The target was a phosphohistidine phosphatase from a Marinimicrobia bacterium: MKKIILVRHAESSLSSFQISDFDRPLSKNGILESNLISSKLKENKISIDYFISSSANRALSTAKIFAENLNFNFQNIVVNDNIYNASISHLIDIIYTIPNNFNEIIVFGHNPSLHKLSQNLTNSIIYEFPTCSAFCIKFDIENWSDLNNGQKEFFLYPSLF

The starting design was an 80-residue minibinder: MSLDDFNENDLEDMAEAFVSYAKLNLGEAQYQYVLSQHEAFKAAGKKPKDFLEYFQNNPEFRKSFDAFAAKYLELKKQDR

Here is the predicted structure of the unmutated complex.
Amino acid sequence: MKKIILVRHAESSLSSFQISDFDRPLSKNGILESNLISSKLKENKISIDYFISSSANRALSTAKIFAENLNFNFQNIVVNDNIYNASISHLIDIIYTIPNNFNEIIVFGHNPSLHKLSQNLTNSIIYEFPTCSAFCIKFDIENWSDLNNGQKEFFLYPSLF
Amino acid sequence: MSLDDFNENDLEDMAEAFVSYAKLNLGEAQYQYVLSQHEAFKAAGKKPKDFLEYFQNNPEFRKSFDAFAAKYLELKKQDR
Repeated sequence: MKKIILVRHAESSLSSFQISDFDRPLSKNGILESNLISSKLKENKISIDYFISSSANRALSTAKIFAENLNFNFQNIVVNDNIYNASISHLIDIIYTIPNNFNEIIVFGHNPSLHKLSQNLTNSIIYEFPTCSAFCIKFDIENWSDLNNGQKEFFLYPSLF
Repeated sequence: MSLDDFNENDLEDMAEAFVSYAKLNLGEAQYQYVLSQHEAFKAAGKKPKDFLEYFQNNPEFRKSFDAFAAKYLELKKQDR
């Protein structure tokens, strides 16, 4: 049994047109979003044993806030540069490489790939995948290399609250 | 564009973004004016919305502000 939580980074700041897209920080609202959604995961006693994040500042910053609120050692967050501009197939390849002893993973990334991957893995239509969406999928598999279609467990996003 | 649709944090981000936009896209004299007004509004305790409305309604800067606002909203919508 495996679980994936797909998290789109929280809202980024556009306060400087001189900062590269890669380096854009979270906005004040993005920090609020990150604390809100990660606290909802904590309230539901979500167990996570593996964090992997895009290296883009906004994604890694989101991951660090989640790690703090979920009591995950942020030094154990796996940073993967290839998530930043990943296609669906590239994201699946990354998931295939995760050690099988990790069963409940969280992935911090970007649209459109996370939106599309969430739809693809559940055969569902999702109209919006707003910043700091957390989409949880359960899979009846033993190995990450067996990843196929799963069942949606929940879909959280800031405007729900 | 109606600034009433944005919360205070969004308006703070947008005000700083307009100063940055001005630095890259306007002439030096216009940029220095935008910067000086941002500093003056903050020193006077005025809200970011007041600063943005000042430039939105300023005939000399309206065209530049509208161009900025369109770009800002597009980037905010995309926020990949």

The site centered on a target loop running from Glu11 to Gln18, whose Leu14 and Phe17 offered hydrophobic surface to binder helices 1 and 4. Target Lys28 and Asn29 lay near the start of helix 1, while the binder's tail reached a basic pocket lined by target Arg8, His9, Arg24 and Arg58. Every structure and binding outcome described here was predicted by computation, not measured.

## Variant 1: Tyr72→Ile, Lys76→Met

Swapping Tyr72→Ile and Lys76→Met gave a far poorer predicted binder than the starting design. Both original residues had rested against target Leu14, and Lys76 had formed a salt bridge with target Glu11. The variant could not be placed reliably, perhaps through loss of the ring, the charge or both.

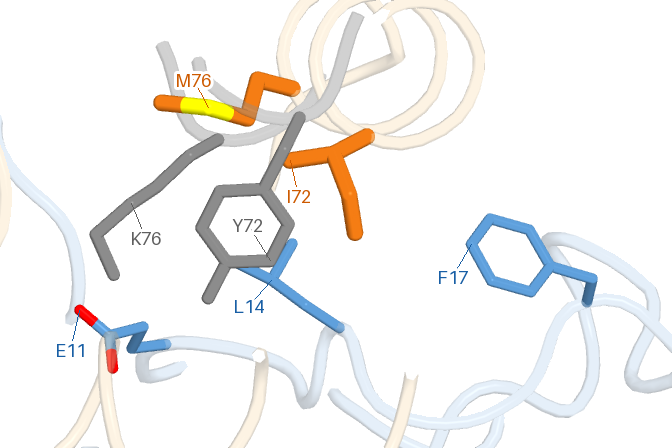
Tyr72→Ile and Lys76→Met are shown near target Glu11, Leu14 and Phe17, with old side chains gray, new ones orange and target residues blue. Dashes in these pictures mark polar contacts in a single prediction; a bond that most other predictions lack is treated as absent in the text.

## Variant 2: Leu75→Phe

Leu75→Phe alone was computed to be strongly unfavorable. Binder Leu75 had nestled against target Leu14 and Phe17, and no dependable binding mode remained after the swap. Phenylalanine is also hydrophobic, so its size or flat shape was the likely problem.

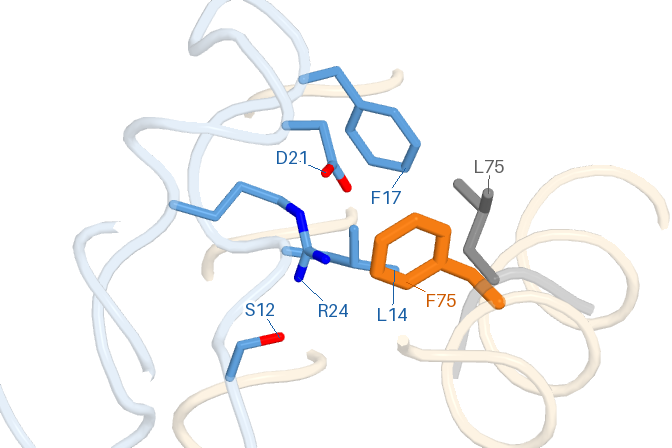
Leu75→Phe is shown with target Leu14, Phe17, Asp21 and Arg24.

## Variant 3: Asp10→Ala, Tyr72→Phe

Together, Asp10→Ala and Tyr72→Phe made a poorer predicted binder, with an uncertain position on the target. Alanine removed a negative charge near target Glu11, and phenylalanine kept the ring that had touched target Leu14. Those earlier contacts did not explain the decline.

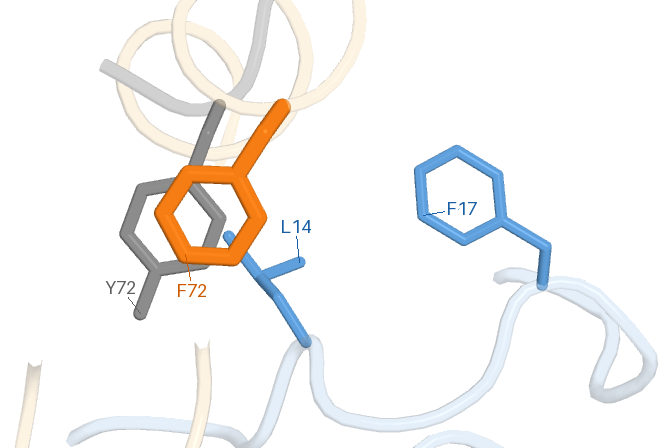
Tyr72→Phe is shown beside target Leu14 and Phe17.

## Variant 4: Asn7→Asp

Asn7→Asp was computed to be favorable, and this variant replaced the starting design as the current lead. In the loop before helix 1, Asn7 had only grazed target Asn29, whereas Asp7 hydrogen-bonded to it. A carboxylate is a stronger acceptor than an amide of similar size, which plausibly explained the gain.

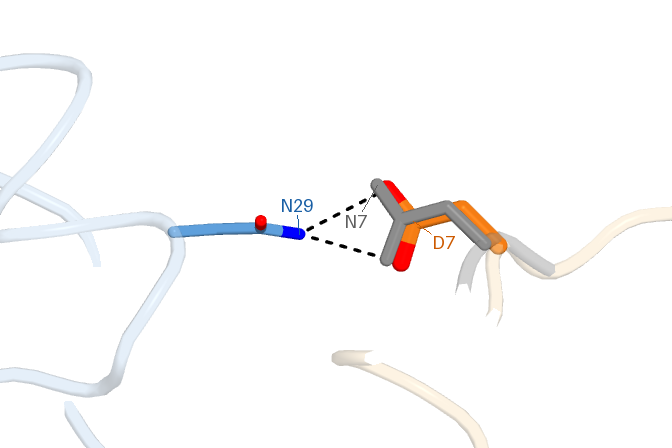
Asn7→Asp is shown beside target Asn29.

## Variant 5: Asp13→Thr, Asp79→Trp

Combining Asp13→Thr with Asp79→Trp produced a much poorer predicted binder than the current lead. Binder Asp13 had hydrogen-bonded to target Ser13 and the Leu14 backbone. In the tail, Asp79 had bonded to target Ser12 and formed salt bridges with target Arg24 and Arg58. A bulky, neutral indole cannot replace such bridges, though either swap might explain why no convincing complex emerged.

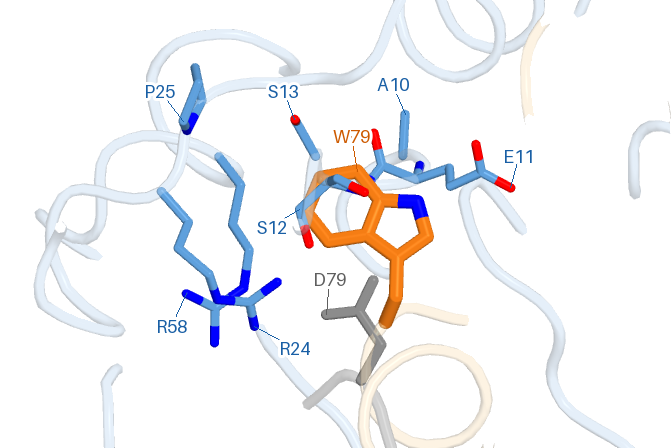
Asp79→Trp is overlaid on the earlier design's pose, near target Ser12, Arg24 and Arg58.

## Variant 6: Asp50→Lys

The charge reversal Asp50→Lys was computed to be about neutral and was not kept. Neither side chain at this helix 3 position made lasting contact with the target. Elsewhere, binder Asp79 lost its hydrogen bond to the target Ser12 backbone, apparently at little cost.

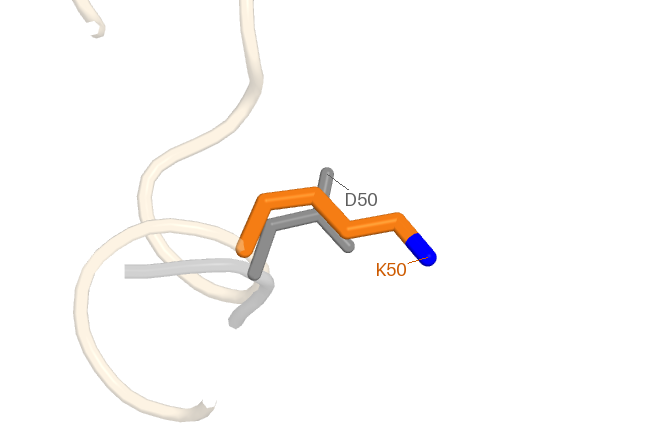
Asp50→Lys is shown with no target residue close enough to draw.

## Variant 7: Asp10→Ser, Lys23→Glu

With Asp10→Ser and Lys23→Glu, the design was a better predicted binder and became the current lead. Binder Ser10 preserved a hydrogen bond to target Asn29 while shedding the like charge near target Glu11. Farther along helix 1, Glu23 hydrogen-bonded to target Gln18, which lysine had only brushed. Either change could have helped. Binder Asp79 again lost its bond to the target Ser12 backbone.

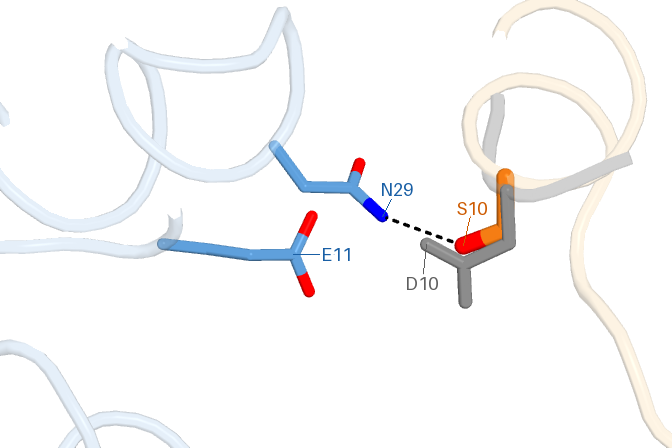
Asp10→Ser is shown with target Glu11 and Asn29.

## Variant 8: Ala17→Leu

Ala17→Leu was computed to be highly unfavorable. The alanine's methyl group had sat against target Ser15, where helix 1 met the target loop. With leucine there was no trustworthy placement, suggesting too little room for a larger side chain.

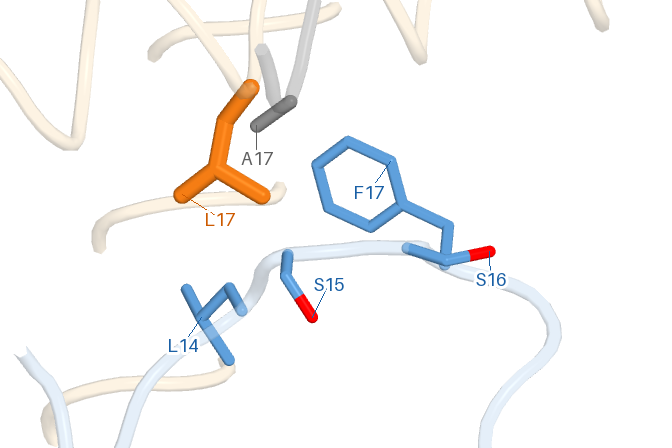
Ala17→Leu is shown against target Leu14 through Phe17.

## Variant 9: Asn9→Gly, Glu12→Arg, Lys71→Gln, Arg80→Met

The set Asn9→Gly, Glu12→Arg, Lys71→Gln and Arg80→Met yielded a far poorer predicted binder with no well-defined complex. Binder Asn9 had hydrogen-bonded to target Asn29, and Lys71 had lain against target Phe17. Binder Glu12 and Arg80 had formed salt bridges with target Lys28 and Asp21, respectively. Losing those charge pairs probably hurt, and glycine can destabilize a helix, but the effects could not be separated.

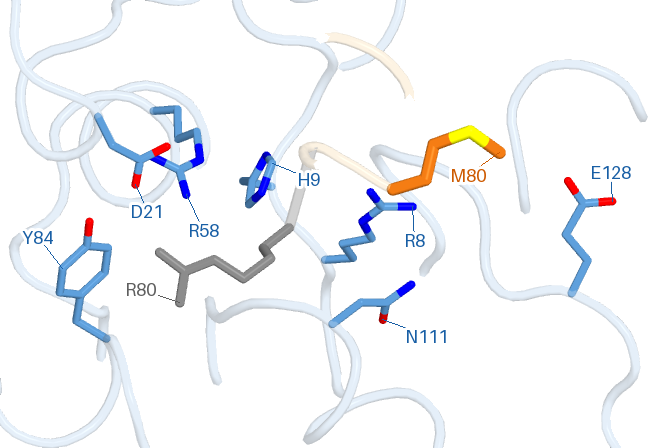
Arg80→Met is superimposed on the earlier design's pose, near target Arg8, His9, Asp21 and Arg58.

## Variant 10: Asp7→Thr, Phe68→Ile, Lys71→Ile, Leu75→Ile

Introducing Asp7→Thr, Phe68→Ile, Lys71→Ile and Leu75→Ile was computed to be very unfavorable, leaving the binding mode unresolved. The original helix 4 residues had all contacted target Phe17. Isoleucine branches close to the backbone and may have fitted that ring badly. The carboxylate that bonded to target Asn29 was also gone.

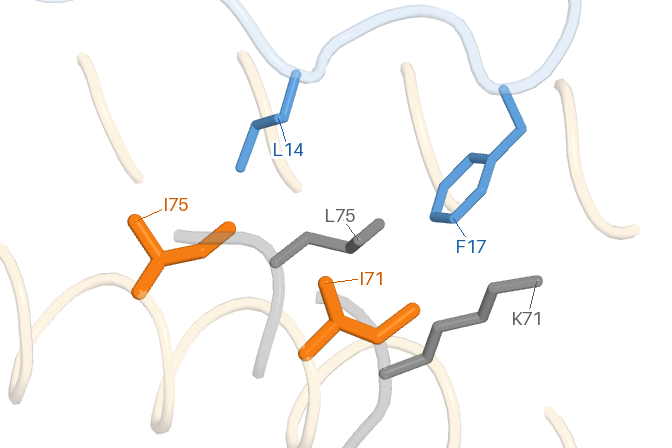
Leu75→Ile and Lys71→Ile are overlaid on the earlier design's pose, beside target Leu14 and Phe17.

## Variant 11: Glu16→Leu, Tyr21→Phe, Phe61→Tyr, Gln78→Ala

Glu16→Leu, Tyr21→Phe, Phe61→Tyr and Gln78→Ala gave a better predicted binder, and all four passed into the current lead. Binder Leu16 settled against target Ser15, which glutamate had scarcely reached, while Phe21 maintained the contact with target Phe17. Binder positions 61 and 78 had no persistent target contact before or after.

Closer packing may have helped, though no swap was tested alone. The gain came even though binder Asp79 approached the like-charged target Asp21 and binder Arg80 lost its backbone hydrogen bond to target His9.

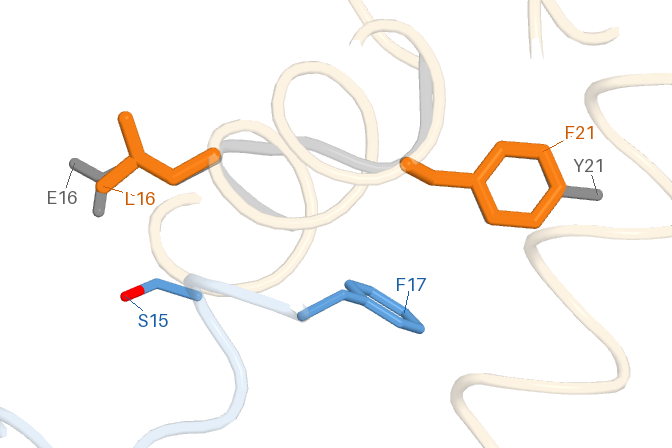
Tyr21→Phe and Glu16→Leu are shown with target Ser15 and Phe17.

## Variant 12: Lys77→Ala

Lys77→Ala left predicted binding essentially unchanged, so the current lead stood. Although on helix 4, neither residue engaged the target consistently, unlike the binder's neighboring Lys76.

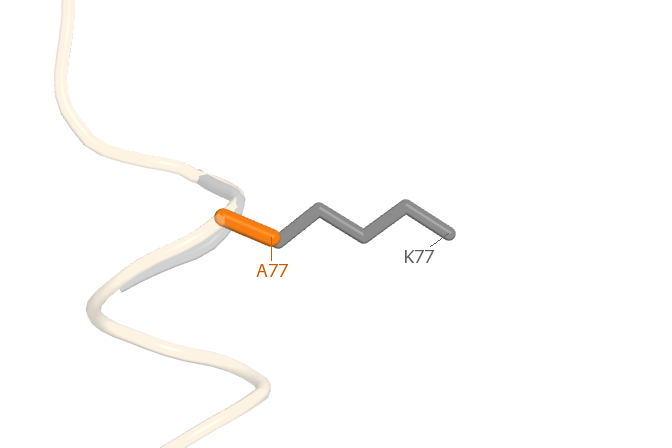
Lys77→Ala is shown with no target residue in drawing range.

## Variant 13: Leu16→Met, Ala17→Val, Leu75→Phe, Asp79→Ser

The variant carrying Leu16→Met, Ala17→Val, Leu75→Phe and Asp79→Ser was a much poorer predicted binder and could not be positioned with confidence. Leu75→Phe had already been damaging alone and may have sufficed. In addition, valine could have crowded target Ser15, which binder Leu16 and Ala17 had both touched, the alanine also through a backbone hydrogen bond. Serine lacked the charge to pair with target Arg24 and Arg58.

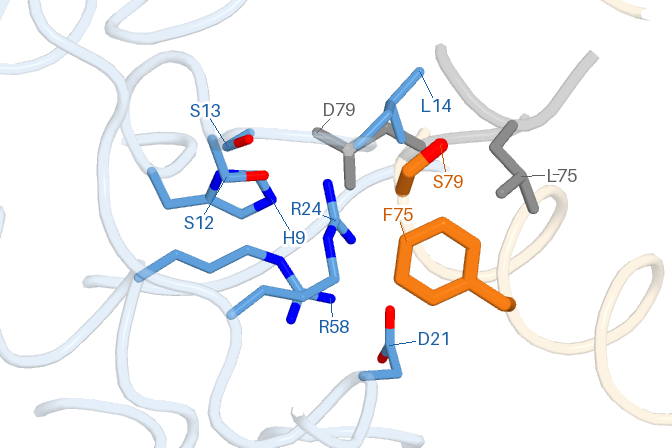
Asp79→Ser and Leu75→Phe are shown near target Ser12, Leu14, Arg24 and Arg58.

## Variant 14: Gln30→Glu

Gln30→Glu made little computed difference and was not carried forward. This helix 2 position had no stable contact with the target, whether neutral or charged.

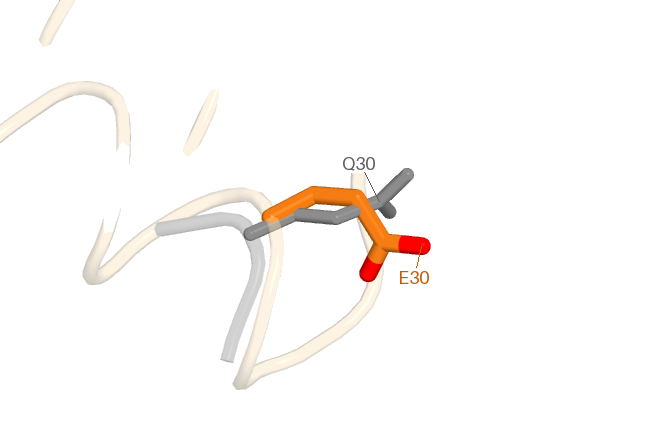
Gln30→Glu is shown with no target residue near enough to include.

## Variant 15: Asp7→Ser, Phe68→His

Pairing Asp7→Ser with Phe68→His was computed to be strongly unfavorable, and no reliable complex resulted. Binder Asp7 had bonded to target Asn29, and Phe68 had leaned on target Phe17. Serine is shorter and histidine more polar than the residues they replaced, so either contact might have suffered. As in variant 10, both positions changed together.

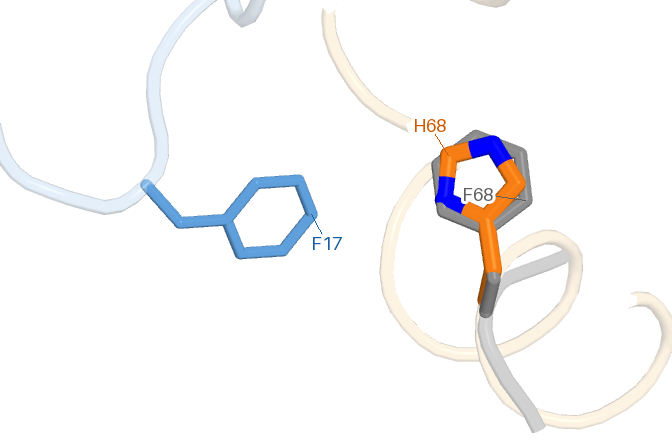
Phe68→His is laid over the earlier design's pose, beside target Phe17.

## What the predictions favored

The best design was variant 11, a far better predicted binder than the start. It carried Asn7→Asp, Asp10→Ser, Glu16→Leu, Tyr21→Phe, Lys23→Glu, Phe61→Tyr and Gln78→Ala.

Its sequence was: MSLDDFDENSLEDMALAFVSFAELNLGEAQYQYVLSQHEAFKAAGKKPKDFLEYFQNNPEYRKSFDAFAAKYLELKKADR

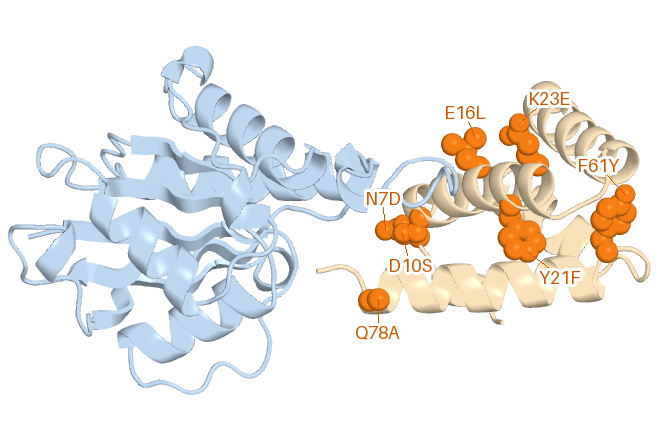
The final complex is shown with the target pale blue, the binder pale orange and side chains that differ from the start as orange spheres.

The predictions favored a closely fitted, largely hydrophobic surface around target Leu14 and Phe17, supplied by binder Phe21, Leu24, Phe68, Lys71, Tyr72 and Leu75. Along the same target loop, the best design used a small Ala17, a nonpolar Leu16 and hydrogen bonds from Asp13, Ser20 and Glu23. Short polar side chains at binder positions 7, 9 and 10 suited target Asn29.

Complementary charges completed the modelled interface: binder Glu12 with target Lys28, binder Lys76 with target Glu11, binder Asp79 with target Arg24 and Arg58, and binder Arg80 with target Asp21.

The clearest thing to avoid was extra bulk at binder positions 17 and 75. Variants that removed salt bridges or replaced Phe68 or Tyr72 were also disfavored, although always with other swaps present. Changing the charge at binder positions 30, 50 and 77, outside the interface, brought no predicted benefit.